# Fitting an antibody to a TfoX N-terminal domain

How can an antibody cover exposed hydrocarbon side chains while accommodating the charged and polar groups around them? Nonpolar surfaces gain from being shielded from water, but polar groups pay for burial unless they find new partners. This site on a TfoX N-terminal domain-containing protein from Alphaproteobacteria presents both, with leucines, glutamines and acidic residues spread over helices and loops.

Target sequence: MAYDKGLAQIMRDDLCDVIGISVKKLFGGLAFMYAGHMVCGIHKDGAMFRVGKDQEAEAKAIEGAGDMMFTGRKMGGLIDVTDEAFVDDNRRALCMGMALLHAQSLPPKS

Starting antibody Fv: VH: QVQLVQSGAEVKKPGASVKVSCKAFGYIDRLSFIHWVRQAPGQGLEWVGWIFPLRGRTNYAQKFQGRVTMTRDTSISTAYMELSRLRSDDTAVYYCARASLFKSFSDIWGQGTMVTVSS VL: DIQMTQSPSSVSASVGDRVTIACRASESIGNFLNWYQQRPGKAPQLLIYAASYLQSGVPSRFSGSGSGTDFTLTINSLQPEDFATYYCQQHLMLIPTFGGGTKLEIK

Modelled complex:
Amino acid sequence: MAYDKGLAQIMRDDLCDVIGISVKKLFGGLAFMYAGHMVCGIHKDGAMFRVGKDQEAEAKAIEGAGDMMFTGRKMGGLIDVTDEAFVDDNRRALCMGMALLHAQSLPPKS
Amino acid sequence: QVQLVQSGAEVKKPGASVKVSCKAFGYIDRLSFIHWVRQAPGQGLEWVGWIFPLRGRTNYAQKFQGRVTMTRDTSISTAYMELSRLRSDDTAVYYCARASLFKSFSDIWGQGTMVTVSS
Amino acid sequence: DIQMTQSPSSVSASVGDRVTIACRASESIGNFLNWYQQRPGKAPQLLIYAASYLQSGVPSRFSGSGSGTDFTLTINSLQPEDFATYYCQQHLMLIPTFGGGTKLEIK
Repeated sequence: MAYDKGLAQIMRDDLCDVIGISVKKLFGGLAFMYAGHMVCGIHKDGAMFRVGKDQEAEAKAIEGAGDMMFTGRKMGGLIDVTDEAFVDDNRRALCMGMALLHAQSLPPKS
Repeated sequence: QVQLVQSGAEVKKPGASVKVSCKAFGYIDRLSFIHWVRQAPGQGLEWVGWIFPLRGRTNYAQKFQGRVTMTRDTSISTAYMELSRLRSDDTAVYYCARASLFKSFSDIWGQGTMVTVSS
Repeated sequence: DIQMTQSPSSVSASVGDRVTIACRASESIGNFLNWYQQRPGKAPQLLIYAASYLQSGVPSRFSGSGSGTDFTLTINSLQPEDFATYYCQQHLMLIPTFGGGTKLEIK
């Protein structure tokens, strides 16, 4: 496995009481899904959250949150957080809340 | 125990506005929504909208869009619903209810606020 | 908007009876359905979430079933405290709608 198992466990613990969460394997990481939509995940470089384009600017104002880059491309509606930001309970709760709000506002896929 | 306490009954004339408060006592999860639901006398439940207090985001039922504003003051754990340009068919009991993003259901309700709109 | 049709609108029953209340959605809502009980003059109280899970403290004589568009609430062996109005409520995409309610009255 290419991702930090400790960070993944923190993310699992945050989501353990959320009805409808499932886990899918990413290349080199894990994604947490709600009704077929990715909510958040852990990859080799840390934690990511899908907050949606409407919340992206507000999410990036959190210290340690920034653009999600994949193969040199910015991934719209996604943010990466530093390990320091992710292990901070307050900053992680803000990111998680934005991601859950976004996912639950979408029509289910499966 | 968690409790939602709403402001008292209001009597208003058509064309006025009303602002109902909903104060939370006890622990409320930071990822909680406050829904507003109304019930006209002898009628069923009708959703008005929600506010997500953490960031103040709102969503209103289409029927109320343009007439309702939901706000909060996190320093006193209070959510507000203001309904403007009142008319007689706005006469109802207005409830606030907590829903958690974790559970996605309304498990804690306020006692209700009667709003009467009469000329 | 997802329309919720509840039937019957009222039912008369005796203590000890079995009662079934139906709720139909205008389009598939999966299991995104809740049931509420409302006693006269009181706020609604959650009974069932995710179509079939009993809320903590709800007696086992209550059960929920269904998925997709067709749902039922069943009350086995009615008790005096069960005479109330019952509402189904879908919450797909965080935009809830309620059924019209079913009033359960003492025969």

HC and LC denote the antibody's heavy and light chains, and numbering is sequential along each chain shown. All structures and effects are computed rather than measured, with each effect judged by comparing predicted interfaces. Every mutant is made from, and compared with, the parent sequence, meaning the best design up to that point.

## The CDR3 loops and CDR-H1

What happens when LC L94G removes a side chain from CDR-L3?

The mutation is predicted to weaken binding. LC Leu94 rests against target Gln104, whereas the glycine mutant cannot be placed reliably on the target. Lost packing and a more flexible loop are both plausible causes, and leucine stays.

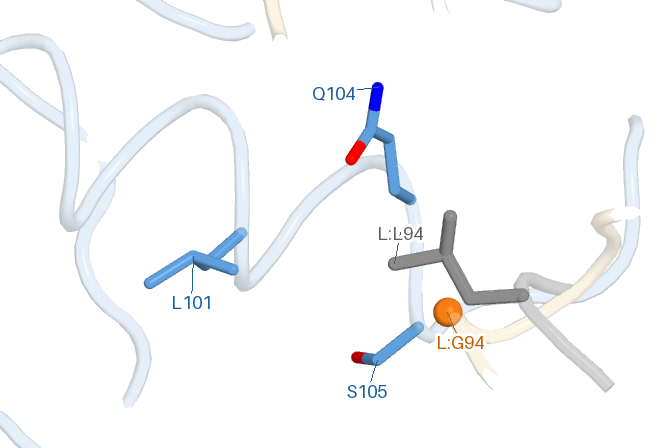
Close-up of LC L94G with target Leu101, Gln104 and Ser105, showing the old side chain in gray, the new one in orange and target residues in blue. These views use one predicted model apiece and draw its polar contacts as dashes; the description keeps to bonds found in a majority of the models.

How does a longer polar side chain fare in CDR-H3, with HC S104Q?

Predicted affinity increases. HC Ser104 forms a hydrogen bond with target Gln104, while the new glutamine lies against that residue and hydrogen-bonds to target Tyr34. Its extra reach probably lets it bridge the helix and the strand that carry these two residues. The mutation joins the parent sequence.

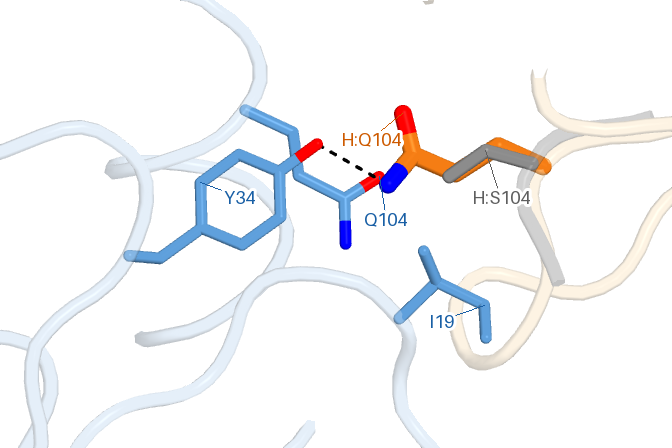
HC S104Q with target Ile19, Tyr34 and Gln104.

What follows from exchanging one CDR-H3 ring for another in HC F102H?

The modelled interaction gets stronger, and histidine is carried forward. HC Phe102 touches target Val18, while histidine touches both Val18 and Asp17. Its backbone also hydrogen-bonds to that of target Ile19, as the phenylalanine's does in the starting design. Elsewhere, HC Lys103 meets target Ile19 and HC Phe33 loses contact with target Leu101. A polar ring may be the better match for a target loop that sets an acid beside nonpolar residues.

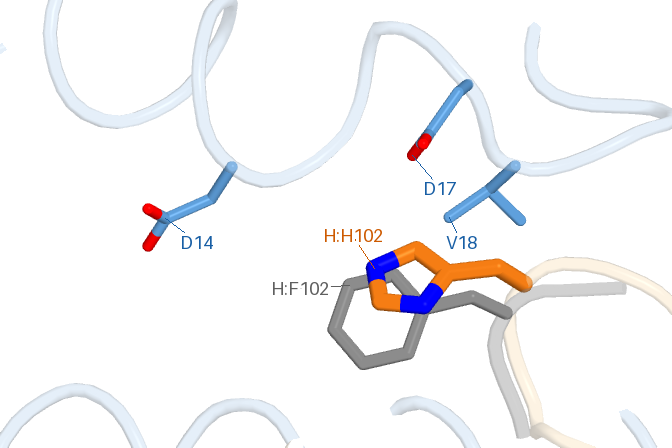
HC F102H with target Asp14, Asp17 and Val18.

What does HC F33L do by replacing a CDR-H1 ring with a branched side chain?

It is predicted to be highly advantageous. HC Phe33 has no steady contact with the target in the parent sequence, and leucine only grazes target Leu101, so the contacts do not explain so large a gain. One possibility is that the smaller residue leaves its neighbours more room to settle. Leucine is kept.

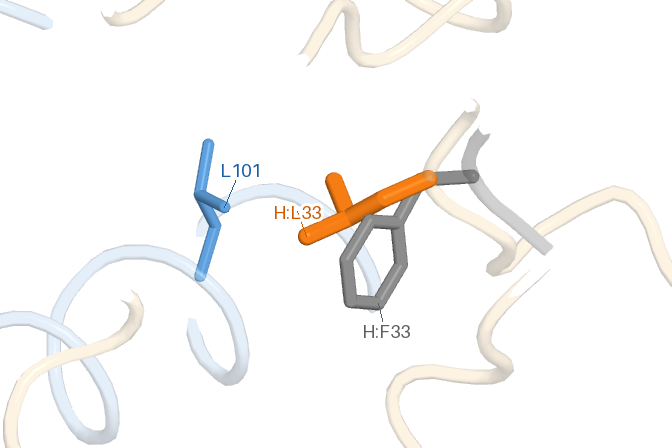
HC F33L with target Leu101.

## CDR-L3 and CDR-H3

How does histidine compare with leucine in LC L94H?

Predicted affinity decreases, so the parent sequence is unchanged. Histidine keeps the leucine's contact with target Gln104 and even adds a hydrogen bond to it. That bond may not repay the cost of drawing a polar ring out of water. Together with the glycine mutant, this suggests that the position benefits from both bulk and nonpolar character.

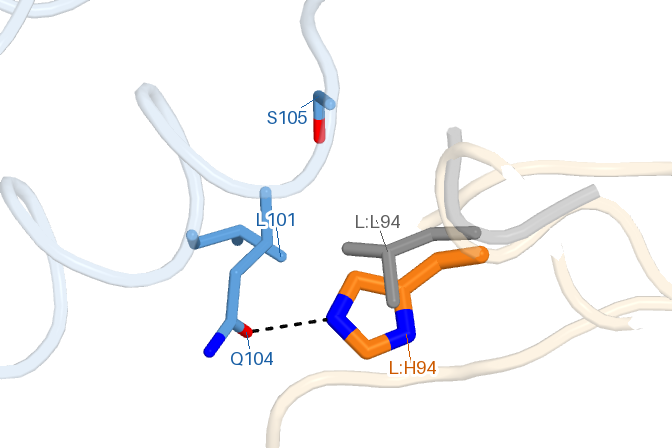
LC L94H with target Leu101, Gln104 and Ser105.

What is the effect of HC H102F, now that HC Leu33 is in place?

The modelled interaction gets weaker. Phenylalanine preserves the contact with target Val18 and the backbone hydrogen bond with target Ile19, but trades target Asp17 for Leu100. HC Gln104 also gains packing against target Tyr34. Histidine is thus preferred in both backgrounds, which supports the idea that polarity helps beside the aspartate, and it remains in place.

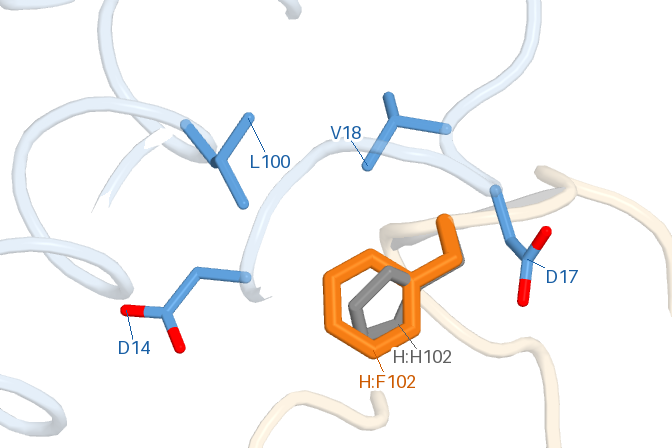
HC H102F with target Asp14, Asp17, Val18 and Leu100.

What happens when HC L101H puts histidine at the neighbouring position?

This mutation is predicted to be severely damaging and is dropped. HC Leu101 nestles among target Leu100, Leu101 and Gln104, and its backbone hydrogen-bonds to that glutamine. With histidine, no dependable arrangement of the complex emerges. A rigid, polar ring probably fits poorly against the leucines of the target helix, even though the same ring suits the next position along.

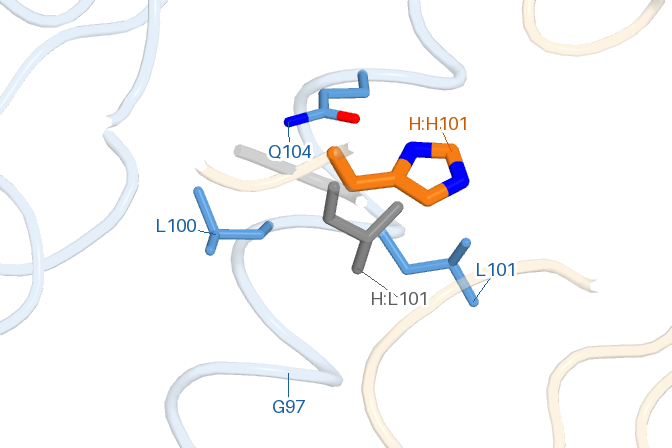
HC L101H laid onto the parent's pose, with target Gly97, Leu100, Leu101 and Gln104.

How does a more flexible side chain perform in CDR-L3, with LC L92M?

The exchange is predicted to be tolerated, with little effect either way. Leucine and methionine both sit against target Pro108, and in the mutant HC Gln104 adds packing with target Tyr34. Either nonpolar side chain seems able to cover the proline ring. With no clear gain, the parent sequence keeps leucine.

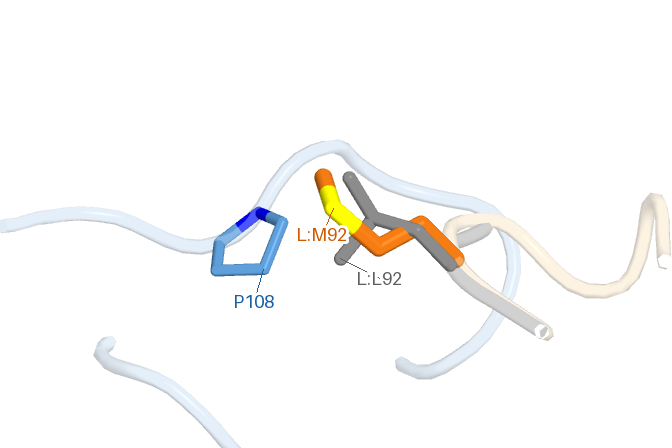
LC L92M with target Pro108.

## CDR-H2, CDR-H3 and the LC framework

What does HC W50I do in CDR-H2?

Predicted affinity decreases sharply. HC Trp50 lies against target Leu101, but the isoleucine mutant's position on the target is too uncertain for its contacts to be read. Since isoleucine is also hydrophobic, the size and shape of the indole probably matter, either for reaching the target or for supporting nearby loops. Tryptophan is retained.

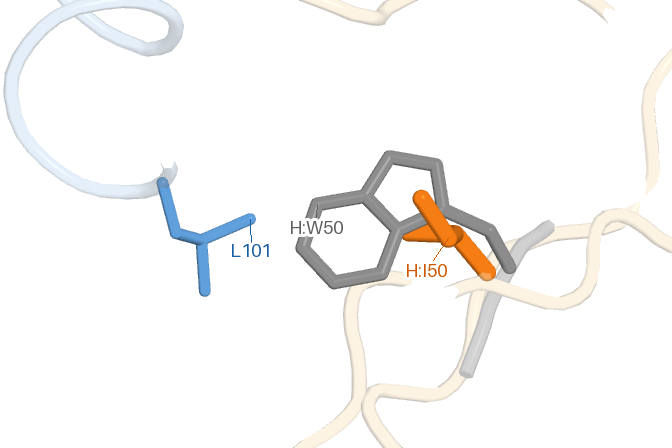
HC W50I laid onto the parent's pose, with target Leu101.

What comes of swapping an amide for an aromatic ring in CDR-H3, with HC Q104F?

The modelled interaction gets much weaker, and glutamine stays. Phenylalanine touches target Ile19, Tyr34 and Gln104, but cannot make the glutamine's hydrogen bond to Tyr34. HC Leu101 also loses its contact with target Leu101. Both serine and glutamine form hydrogen bonds from this position, so the ring may leave polar partners unsatisfied while nudging the loop out of place.

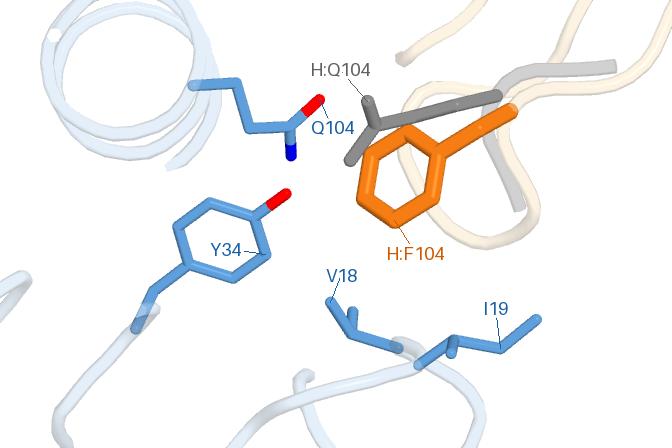
HC Q104F with target Val18, Ile19, Tyr34 and Gln104.

How does the complex respond to LC Y49K, a mutation in the framework?

Lysine is predicted to weaken binding greatly. Like tyrosine, it contacts target Ile19, but the surroundings shift. HC His102 loses its contact with target Asp17 and its backbone bond with target Ile19, and HC Arg55 parts from target Leu94.

New hydrogen bonds run from HC His102 to the backbone of target Asp14 and from HC Gln104 to that of target Ile19, while HC Leu31 meets target Gly97. These evidently do not compensate. A broad ring is probably a better cover for the isoleucine than a charged, flexible chain, and may also brace CDR-H3. The parent sequence keeps tyrosine.

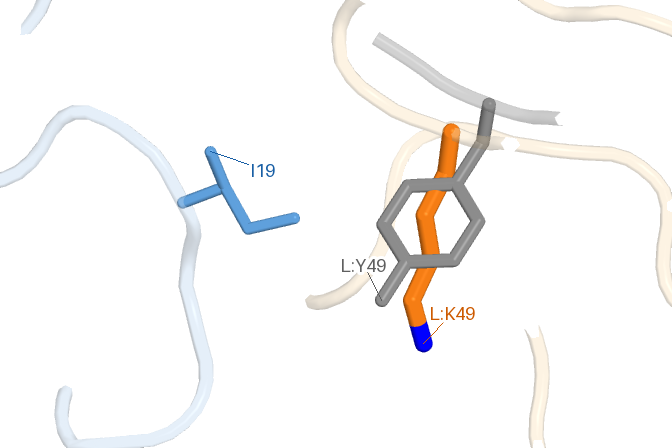
LC Y49K with target Ile19.

What happens when HC R55T puts a short, neutral residue in CDR-H2?

Predicted affinity increases greatly, and threonine enters the parent sequence. HC Arg55 forms a salt bridge with target Glu58 and also touches target Leu94 and Met98. Threonine keeps only the Met98 contact, so the contacts alone do not account for the gain. A salt bridge can be worth little once the costs of shedding water and immobilizing a long side chain are paid, and that may be the case here.

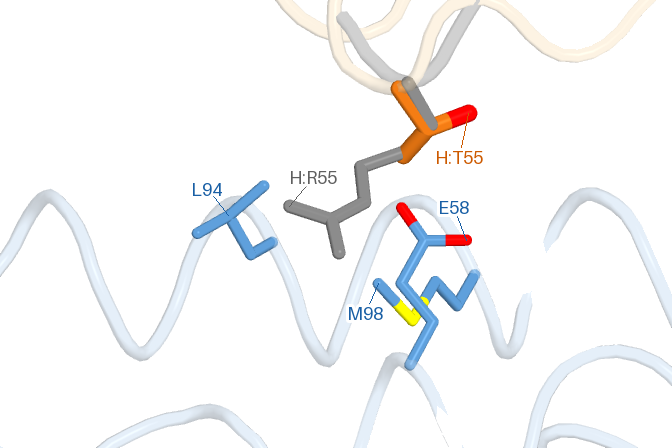
HC R55T with target Glu58, Leu94 and Met98.

## CDR-H3 and the CDR1 loops

What is the result of trading lysine for histidine in CDR-H3, with HC K103H?

Predicted affinity is about the same. Both residues lean on target Ile19, and in the mutant HC Leu101 picks up a contact with target Leu100. Because histidine is mostly uncharged at neutral pH, a full positive charge appears unnecessary here. The mutation is not carried forward.

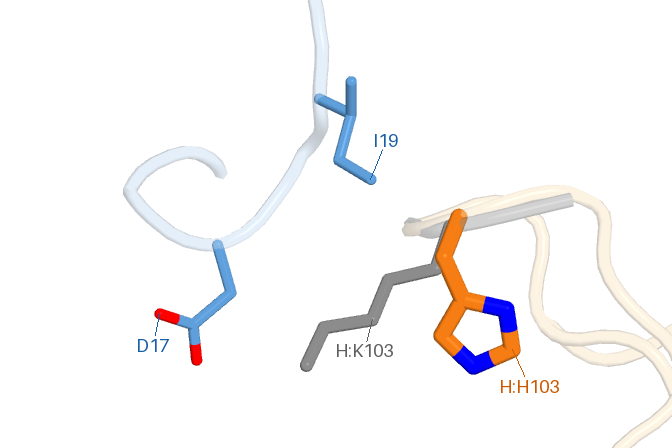
HC K103H with target Asp17 and Ile19.

How does methionine compare with phenylalanine in CDR-L1, with LC F32M?

The modelled interaction is essentially as strong as before, and phenylalanine stays. Each side chain rests on target Tyr34. In the mutant, HC Leu101 reaches target Leu100, while HC Gln104 loses a hydrogen bond that it makes to target Gln104 in the parent sequence. Nonpolar cover for the tyrosine seems sufficient, with or without a ring.

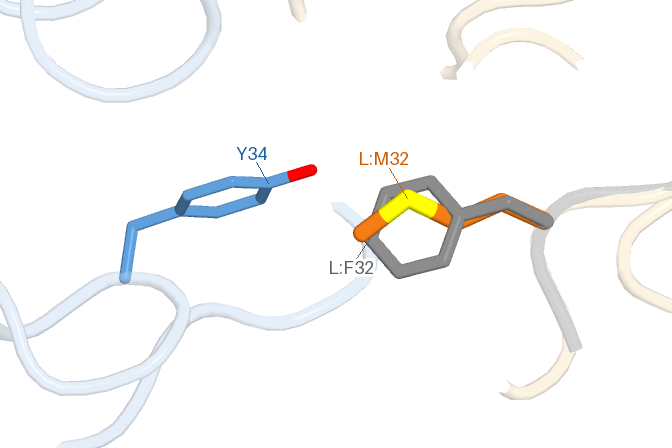
LC F32M with target Tyr34.

What does a larger side chain do in CDR-H1, with HC L31F?

It is predicted to be tolerated, without a clear advantage. HC Leu31 touches target Met96, whereas phenylalanine spreads over target Ala93, Met96 and Gly97. HC Leu101 also gains contact with target Leu100, and HC His102 hydrogen-bonds to target Asp17. The contacts do not reveal why this wider footprint brings no benefit, and leucine is retained.

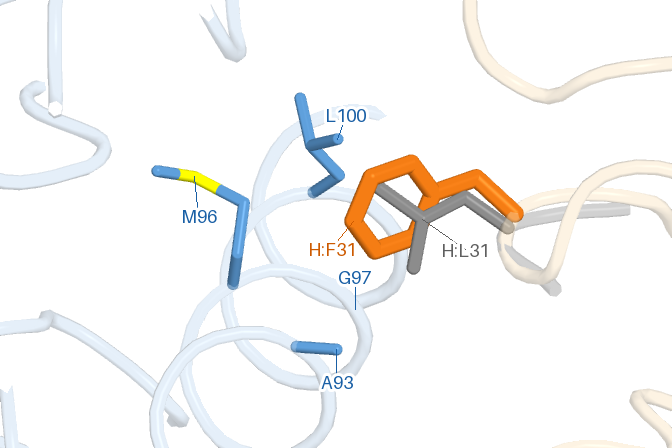
HC L31F with target Ala93, Met96, Gly97 and Leu100.

## The whole interface

The best design carries HC F33L, R55T, F102H and S104Q with an unchanged LC, and its modelled interaction is far stronger than that of the starting antibody.

Final sequence: VH: QVQLVQSGAEVKKPGASVKVSCKAFGYIDRLSLIHWVRQAPGQGLEWVGWIFPLTGRTNYAQKFQGRVTMTRDTSISTAYMELSRLRSDDTAVYYCARASLHKQFSDIWGQGTMVTVSS VL: DIQMTQSPSSVSASVGDRVTIACRASESIGNFLNWYQQRPGKAPQLLIYAASYLQSGVPSRFSGSGSGTDFTLTINSLQPEDFATYYCQQHLMLIPTFGGGTKLEIK

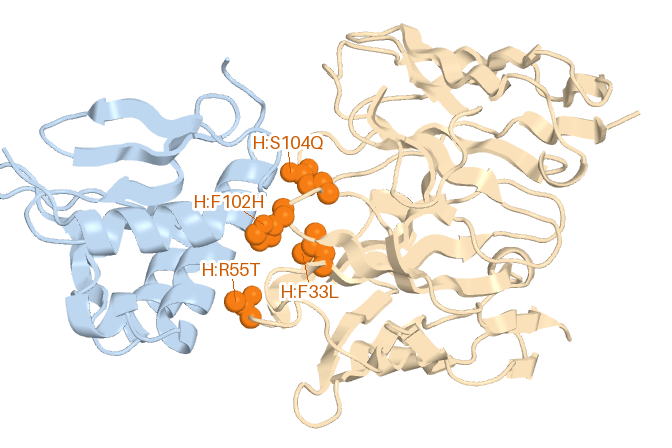
The whole final complex, with the target in pale blue, the antibody in pale orange and the side chains that differ from the start as orange spheres.

What does this target want from a binder?

The predictions favor nonpolar cover for the helix bearing target Leu101 and Gln104, supplied by the large ring of HC Trp50 and by HC Leu101 and LC Leu94. They also favor the ring of LC Tyr49 against target Ile19. Alongside these, they prefer well-placed polar residues: HC Gln104 to hydrogen-bond with target Tyr34 and Gln104, and HC His102 beside target Asp17 and Val18. At HC positions 33 and 55, leucine and threonine are strongly preferred to the larger phenylalanine and arginine. HC positions 31 and 103 and LC positions 32 and 92 each accept the alternative tried.

The predictions argue against shrinking HC Trp50 or LC Leu94, putting polar or charged residues at HC Leu101, LC Leu94 or LC Tyr49, and placing phenylalanine at HC position 102 or 104. They favor side chains whose size and polarity match the local surface, and an extra contact, hydrogen bond or salt bridge does not by itself ensure higher predicted affinity.